The target is a PadR family transcriptional regulator from Streptococcaceae.

Target sequence: MEQTQLLKGILEGCVLEIISQREIYGYELIQILNEKGFNIVAGTVYPLLQKLEKKTYIRSRLKASPEGPDRKYFSLTKEGRLYLKMFWQQWEGLLTNVTNVRGGKSK

Starting nanobody, numbered sequentially along the chain: QLQLVESGGGLVQAGGSLRLSCTASGSTYGSGWFRQGPGKEREFVAYIVSGSGRTYYADSVKGRFTISRDNAKNTLYLQMNSLKSEDTAVYYCAALVWRDDMYQLVWGKGTRVTVSS

Predicted structure:
């Protein structure tokens, strides 16, 4: 088992957050995630992007590239922005709970 | 299949109060309220985290609206006080669920709130 439900949920939010900040293509997204320390490969990210598009959280378009083939760029939909808002609120609640357990005083 | 059913909408005078309810047919990770005013995009109103009960509010409703949850009844509430005409909207219950190997938003049908001046 290479990923858990928790890790997949976190990755979804991180991918959506990066896309929310600017229109971006898949390879650039993978580079940004790895710069942040995720150690992730295309085989994980592209299926996630396909699922997010199918659920209408992101949309894509082809854009011409002056130096190579057209690239598929992603941006957030309105539904995706609503989802991302709730995702970060839920994640912050989870982090607080976990921190309280590790902190020793909340035992 | 998770279902969310809102109730409690209606016509109310400015300055008045109204309480919305949303009953869920199953477990959720967290739930909240969104609204869509005439000619506007759907916008966030309030959210409550399952378990911890931490709450979050849009700036436009802080101090006036209170979100709460009755876990035994699986029911989400939104108490709306000091209502303004700008609060006129269809209010939607929303919940985060884990389905098809991902988190997803599930929406209720909505309940209409009209605030008259």
């Amino acid at each position: 088992m290479e990923q858990t439900q928790l890790l997949k949920g976190i990755l979804e939010g991180c991918v959506l957050e990066i896309i929310s900040q600017r229109e971006i293509y898949g390879y650039e997204l993978i580079q940004i995630l790895n710069e942040k320390g995720f150690n992730i490969v295309a085989g994980t990210v592209y299926p996630l992007l396909q699922k997010l598009e199918k659920k209408t959280y992101i949309r894509s378009r082809l854009k011409a590239s002056p130096e190579g083939p057209d690239r598929k760029y992603f941006s957030l939909t309105k539904e995706g922005r609503l989802y991302l808002k709730m995702f970060w609120q839920q994640w912050e609640g989870l982090l607080t709970n976990v921190t309280n357990v590790r902190g020793g005083k909340s035992k | 299949q998770l279902q969310l059913v809102e109730s409690g909408g209606g016509l109310v005078q400015a300055g008045g109060s109204l309480r919305l309810s949303c009953t869920a047919s199953g477990s959720t990770y967290g739930s909240g309220w969104f609204r869509q005013g005439p000619g506007k995009e759907r916008e966030f109103v309030a959210y409550i985290v399952s378990g911890s009960g931490r709450t979050y509010y849009a700036d436009s409703v802080k101090g006036r609206f209170t979100i709460s949850r009755d876990n035994a009844k699986n029911t989400l509430y939104l108490q709306m006080n000091s209502l303004k005409s700008e609060d006129t909207a269809v209010y939607y219950c929303a919940a985060l669920v884990w389905r098809d190997d991902m988190y997803q938003l599930v929406w209720g049908k909505g309940t209409r709130v009209t605030v008259s001046s």

All structures here are computer models, and all binding effects are predicted from them rather than measured.

Q: The starting binder, our first reference, has no reliable placement on the target, so its contacts are unknown. What does Tyr29Asn do?

A: The ranking hardly moves, and the substitution is dropped. The backbone of Asn29 hydrogen-bonds to target Gln90, with no evident payoff.

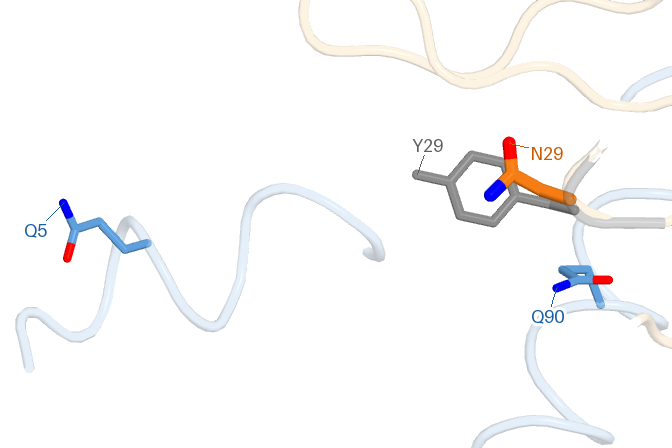
Tyr29Asn near target Gln5 and Gln90, with the old side chain gray, the new one orange and target residues blue. Each close-up shows one of several predicted models, with close polar atoms joined by dashes; the text counts only contacts that most of the models share.

Q: What about Asp100Glu with Leu105Pro, at two binder positions without known partners?

A: The pair comes out behind in the prediction and is discarded. Placement stays uncertain, so contacts cannot explain the loss.

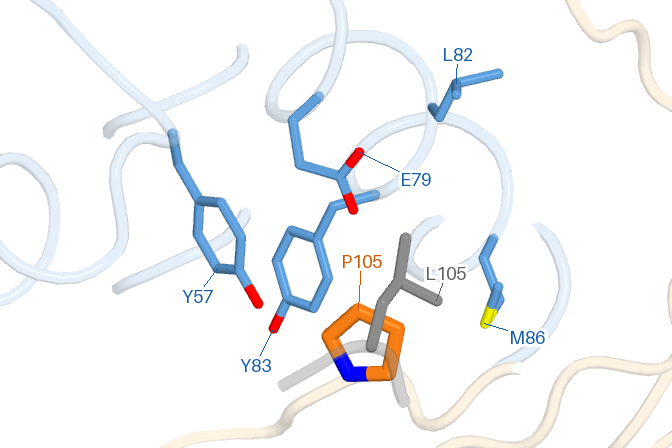
Leu105Pro with target Tyr57, Leu82, Tyr83 and Met86.

Q: Binder Tyr56 has no defined contacts either. Does Tyr56Leu matter?

A: It is predicted to be harmless, but the binder still finds no clear position. The reference stays.

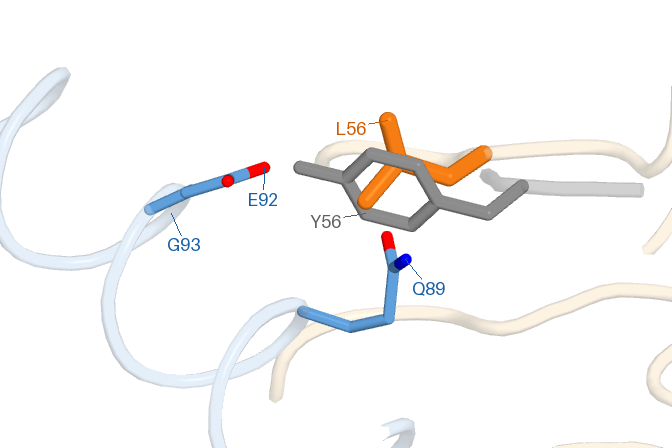
Tyr56Leu with target Gln89, Glu92 and Gly93.

Q: Gly30Thr and Gly32Leu add side chains to two binder glycines with no established contacts. How do they fare?

A: They rank lower and are left behind. Lost backbone flexibility could be responsible, but there is no trustworthy interface to inspect.

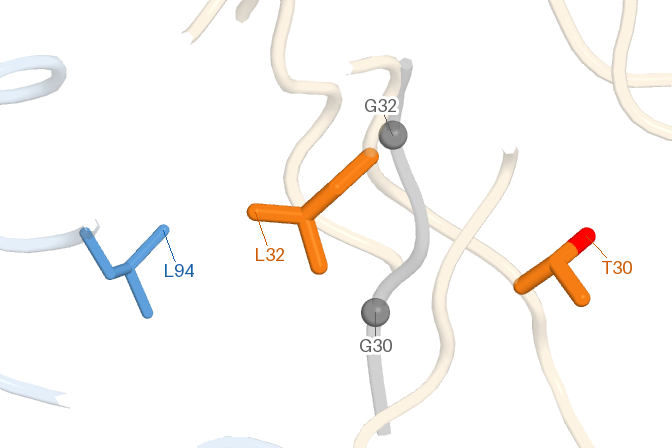
Gly30Thr and Gly32Leu near target Leu94, with the old binder laid onto the new pose.

Q: What if Tyr103Ala removes a binder ring whose partners are still unknown?

A: This is predicted to weaken binding, so tyrosine stays. The complex remains too uncertain to show why.

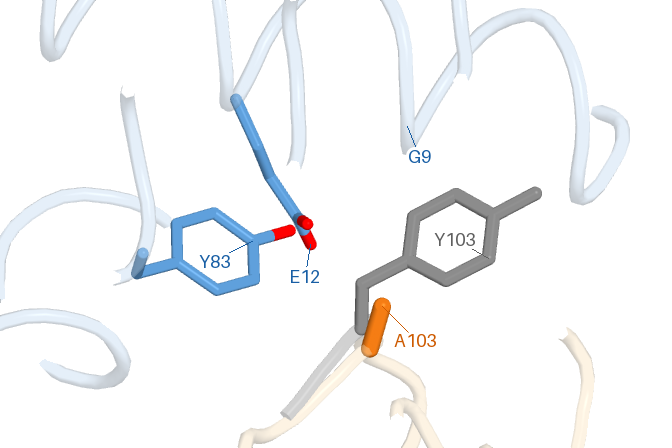
Tyr103Ala with target Gly9, Glu12 and Tyr83.

Q: Binder Leu96 also lacks settled contacts. What happens with Leu96Phe?

A: It comes out ahead in the prediction and becomes the reference. The binder now has a credible placement, with Phe96 against target Tyr83, Met86, Phe87 and Gln90. A broad ring probably suits this largely hydrophobic helix face.

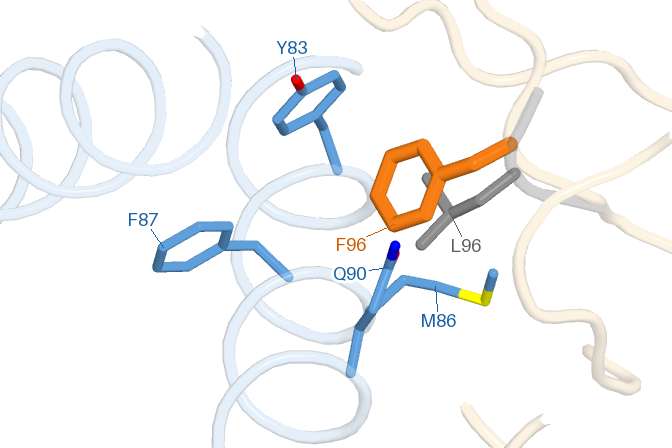
Leu96Phe with target Tyr83, Met86, Phe87 and Gln90.

Q: In this reference, binder Gln104 touches and hydrogen-bonds to target Lys55. What does Gln104Arg do?

A: It ranks far lower and is rejected. The binder loses its reliable placement, plausibly because arginine brings a positive charge up to the positive lysine.

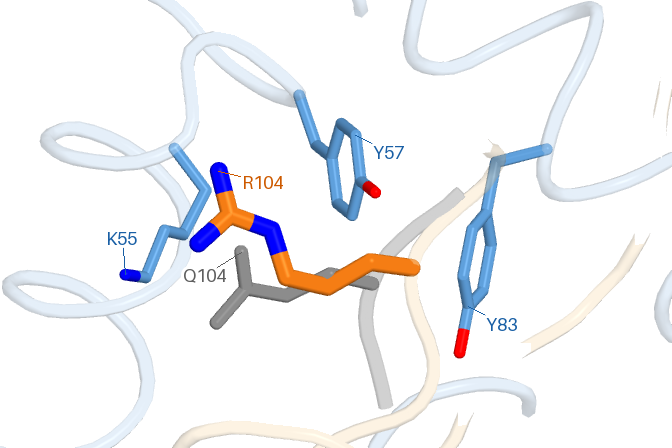
Gln104Arg with target Lys55, Tyr57 and Tyr83.

Q: Binder Tyr29 rests against target Met1. How does Tyr29Thr compare?

A: It is about level by the score, so the reference stands. Thr29 only grazes target Gln90, and binder Glu41 loses contact with target Lys78. The ring seems dispensable.

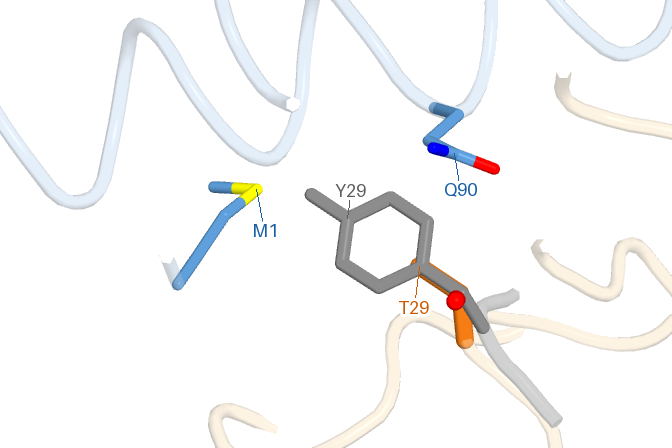
Tyr29Thr with target Met1 and Gln90.

Q: Binder Tyr47 lies against target Met86, Gln89 and Gln90, while binder Tyr56 meets Gln89 and Glu92. What comes of combining Tyr47Phe and Tyr56Leu?

A: Predicted binding is essentially unchanged, and neither is kept. Phe47 retains the same partners, suggesting the hydroxyl adds little, while Leu56 keeps only Gln89. A new hydrogen bond from the binder's Ser50 backbone to target Gln90 may offset losses elsewhere, including the bond from binder Gln104 to target Lys55.

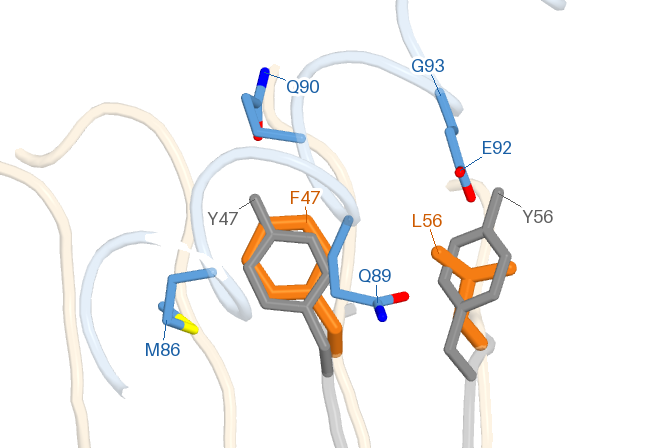
Tyr47Phe and Tyr56Leu with target Met86, Gln89, Gln90 and Glu92.

Q: Tyr29Lys trades the ring touching target Met1 for a positive charge. Does that register?

A: The round is roughly a tie, and tyrosine stays. Lys29 just brushes target Gln90. With asparagine, threonine and lysine all neutral, this side chain appears to contribute little.

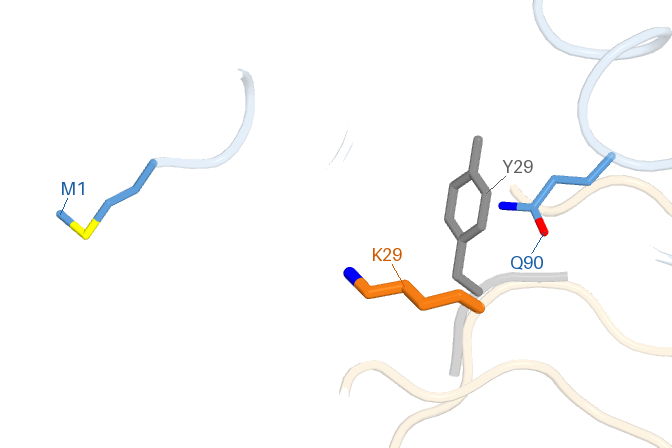
Tyr29Lys with target Met1 and Gln90.

Q: Binder Ser31 skims target Met86, and binder Phe96 sits against Tyr83, Met86, Phe87 and Gln90. What about Ser31Asn with Phe96Thr?

A: Together they are predicted to be harmless, though they are not adopted. Asn31 still skims Met86, and Thr96 scarcely reaches Met86 and Gln90. Binder Tyr29 gains a hydrogen bond to target Gln5, while binder Tyr103 loses its backbone bond to target Tyr83. These contacts do not clearly explain why losing the ring is tolerated.

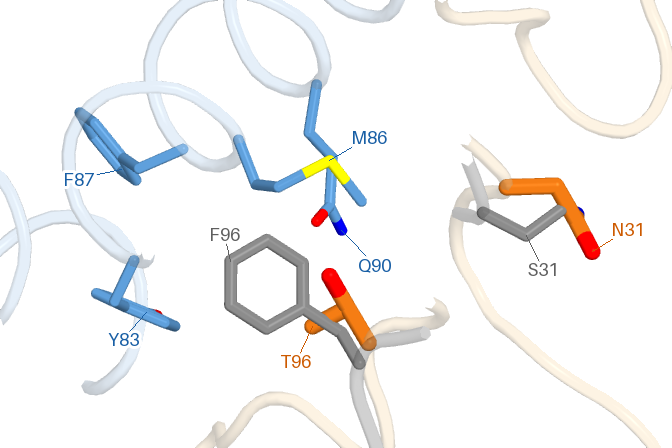
Phe96Thr and Ser31Asn with target Tyr83, Met86, Phe87 and Gln90.

Q: Binder Tyr103 touches target Gly9, and its backbone hydrogen-bonds to target Glu12 and Tyr83. How does Tyr103Arg fare?

A: It is predicted to strengthen binding and joins the reference. Arg103 hydrogen-bonds to the target's Gly9 backbone and to Gln90, lies against Gly9, Tyr83 and Phe87, and keeps the backbone bond to Tyr83. Its long stem and hydrogen-donating tip probably let it pack and bond at once.

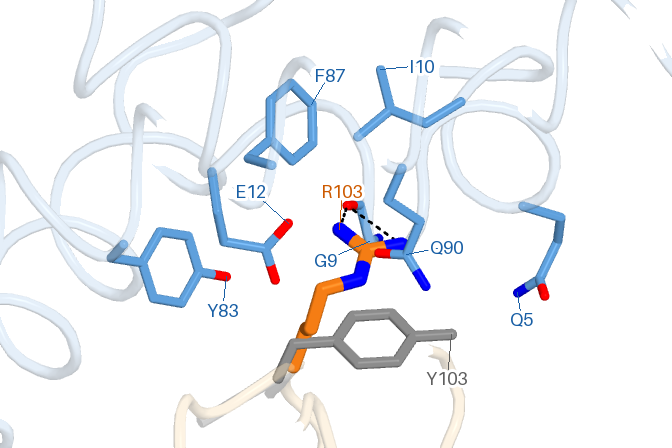
Tyr103Arg with target Gly9, Glu12, Tyr83, Phe87 and Gln90.

Q: What if Phe96Ala cuts the ring contacting target Tyr83, Met86, Phe87 and Gln90 down to a methyl group?

A: The design is far inferior by the score, so Phe96 stays. No dependable placement survives. Alanine may leave this patch too empty, although size cannot be everything: in earlier backgrounds, leucine trailed phenylalanine while threonine, paired with Ser31Asn, matched it.

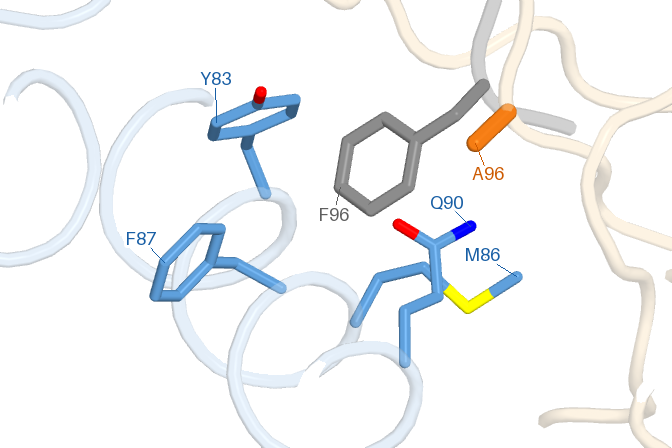
Phe96Ala with target Tyr83, Met86, Phe87 and Gln90.

Q: Binder Gln104 now simply rests against target Lys55. What does Gln104Glu do?

A: It ranks higher and is carried forward. Glu104 forms a salt bridge with Lys55, and binder Met102 gains contacts with target Glu12, Lys55 and Tyr83, though binder Asp101 loses its salt bridge to target Lys51. Charge pairing would explain both this gain and arginine's poor showing here.

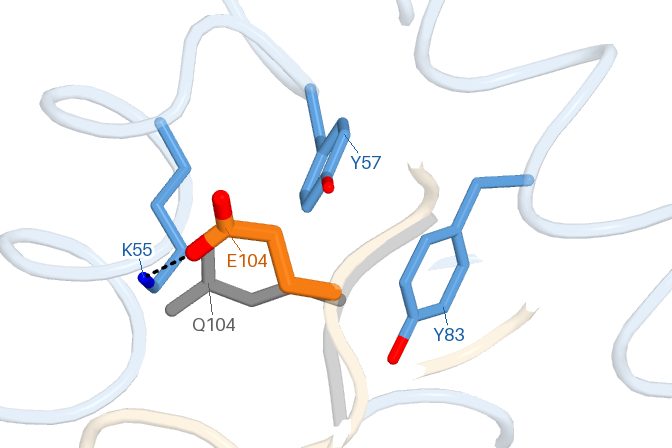
Gln104Glu with target Lys55, Tyr57 and Tyr83.

Q: Binder Tyr47 covers target Met86, Gln89 and Gln90, and binder Val49 touches target Gly93. What follows from Tyr47Ser with Val49Asn?

A: The pair is predicted to be helpful, and both enter the reference. Ser47 hydrogen-bonds to Gln89, Asn49 to Gln90, and binder Tyr56 to the Gln89 backbone, while binder Tyr29 and Arg103 give up their bonds to Gln90. Small polar side chains seem to suit these glutamines, but neither substitution can be credited alone.

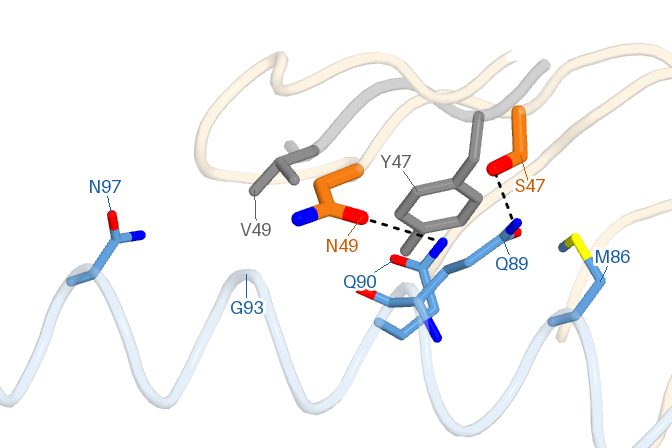
Tyr47Ser and Val49Asn with target Met86, Gln89, Gln90 and Gly93.

Q: Binder Arg103 touches target Gly9 and Tyr83, hydrogen-bonds to the Gly9 backbone, and bonds through its own backbone to target Glu12 and Tyr83. How does Arg103Met compare?

A: It comes out behind in the prediction, and arginine stays. Met103 contacts target Gln5 and Leu6 and keeps the backbone bond to Tyr83, but the bonds to Gly9 and Glu12 disappear. Length without a polar tip is apparently not enough.

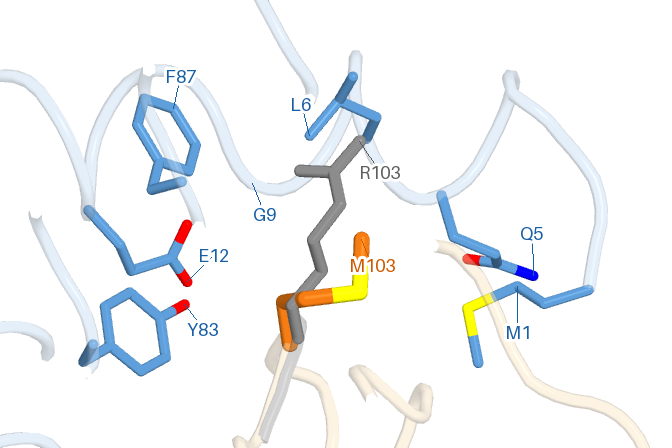
Arg103Met with target Gln5, Leu6, Gly9, Glu12 and Tyr83.

The best design overall carries Tyr47Ser, Val49Asn, Leu96Phe, Tyr103Arg and Gln104Glu. It ranks far higher than the start, and its interface is predicted with confidence.

Final sequence: QLQLVESGGGLVQAGGSLRLSCTASGSTYGSGWFRQGPGKEREFVASINSGSGRTYYADSVKGRFTISRDNAKNTLYLQMNSLKSEDTAVYYCAAFVWRDDMRELVWGKGTRVTVSS

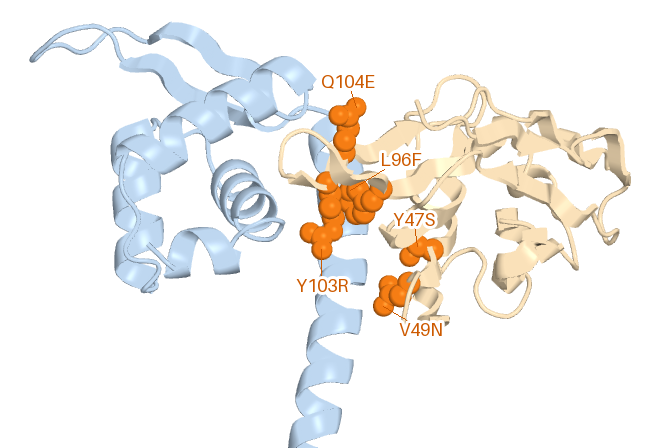
The whole final complex, with the target pale blue, the binder pale orange and side chains that differ from the start as orange spheres.

Against this target, the predictions favor phenylalanine at binder position 96, facing target Tyr83, Met86 and Phe87. Binder Phe34, Leu105 and Trp107 extend that hydrophobic contact around target Leu82, though none is tested alone. The predictions also favor arginine at 103 to reach the target's Gly9 backbone, glutamate at 104 to pair with target Lys55, and serine and asparagine together at 47 and 49 to bond with target Gln89 and Gln90. Binder position 29 looks permissive. The choices to avoid, by the same predictions, are alanine at 96, a positive charge at 104, alanine or methionine at 103 and, on less certain evidence, the pairs Gly30Thr with Gly32Leu and Asp100Glu with Leu105Pro.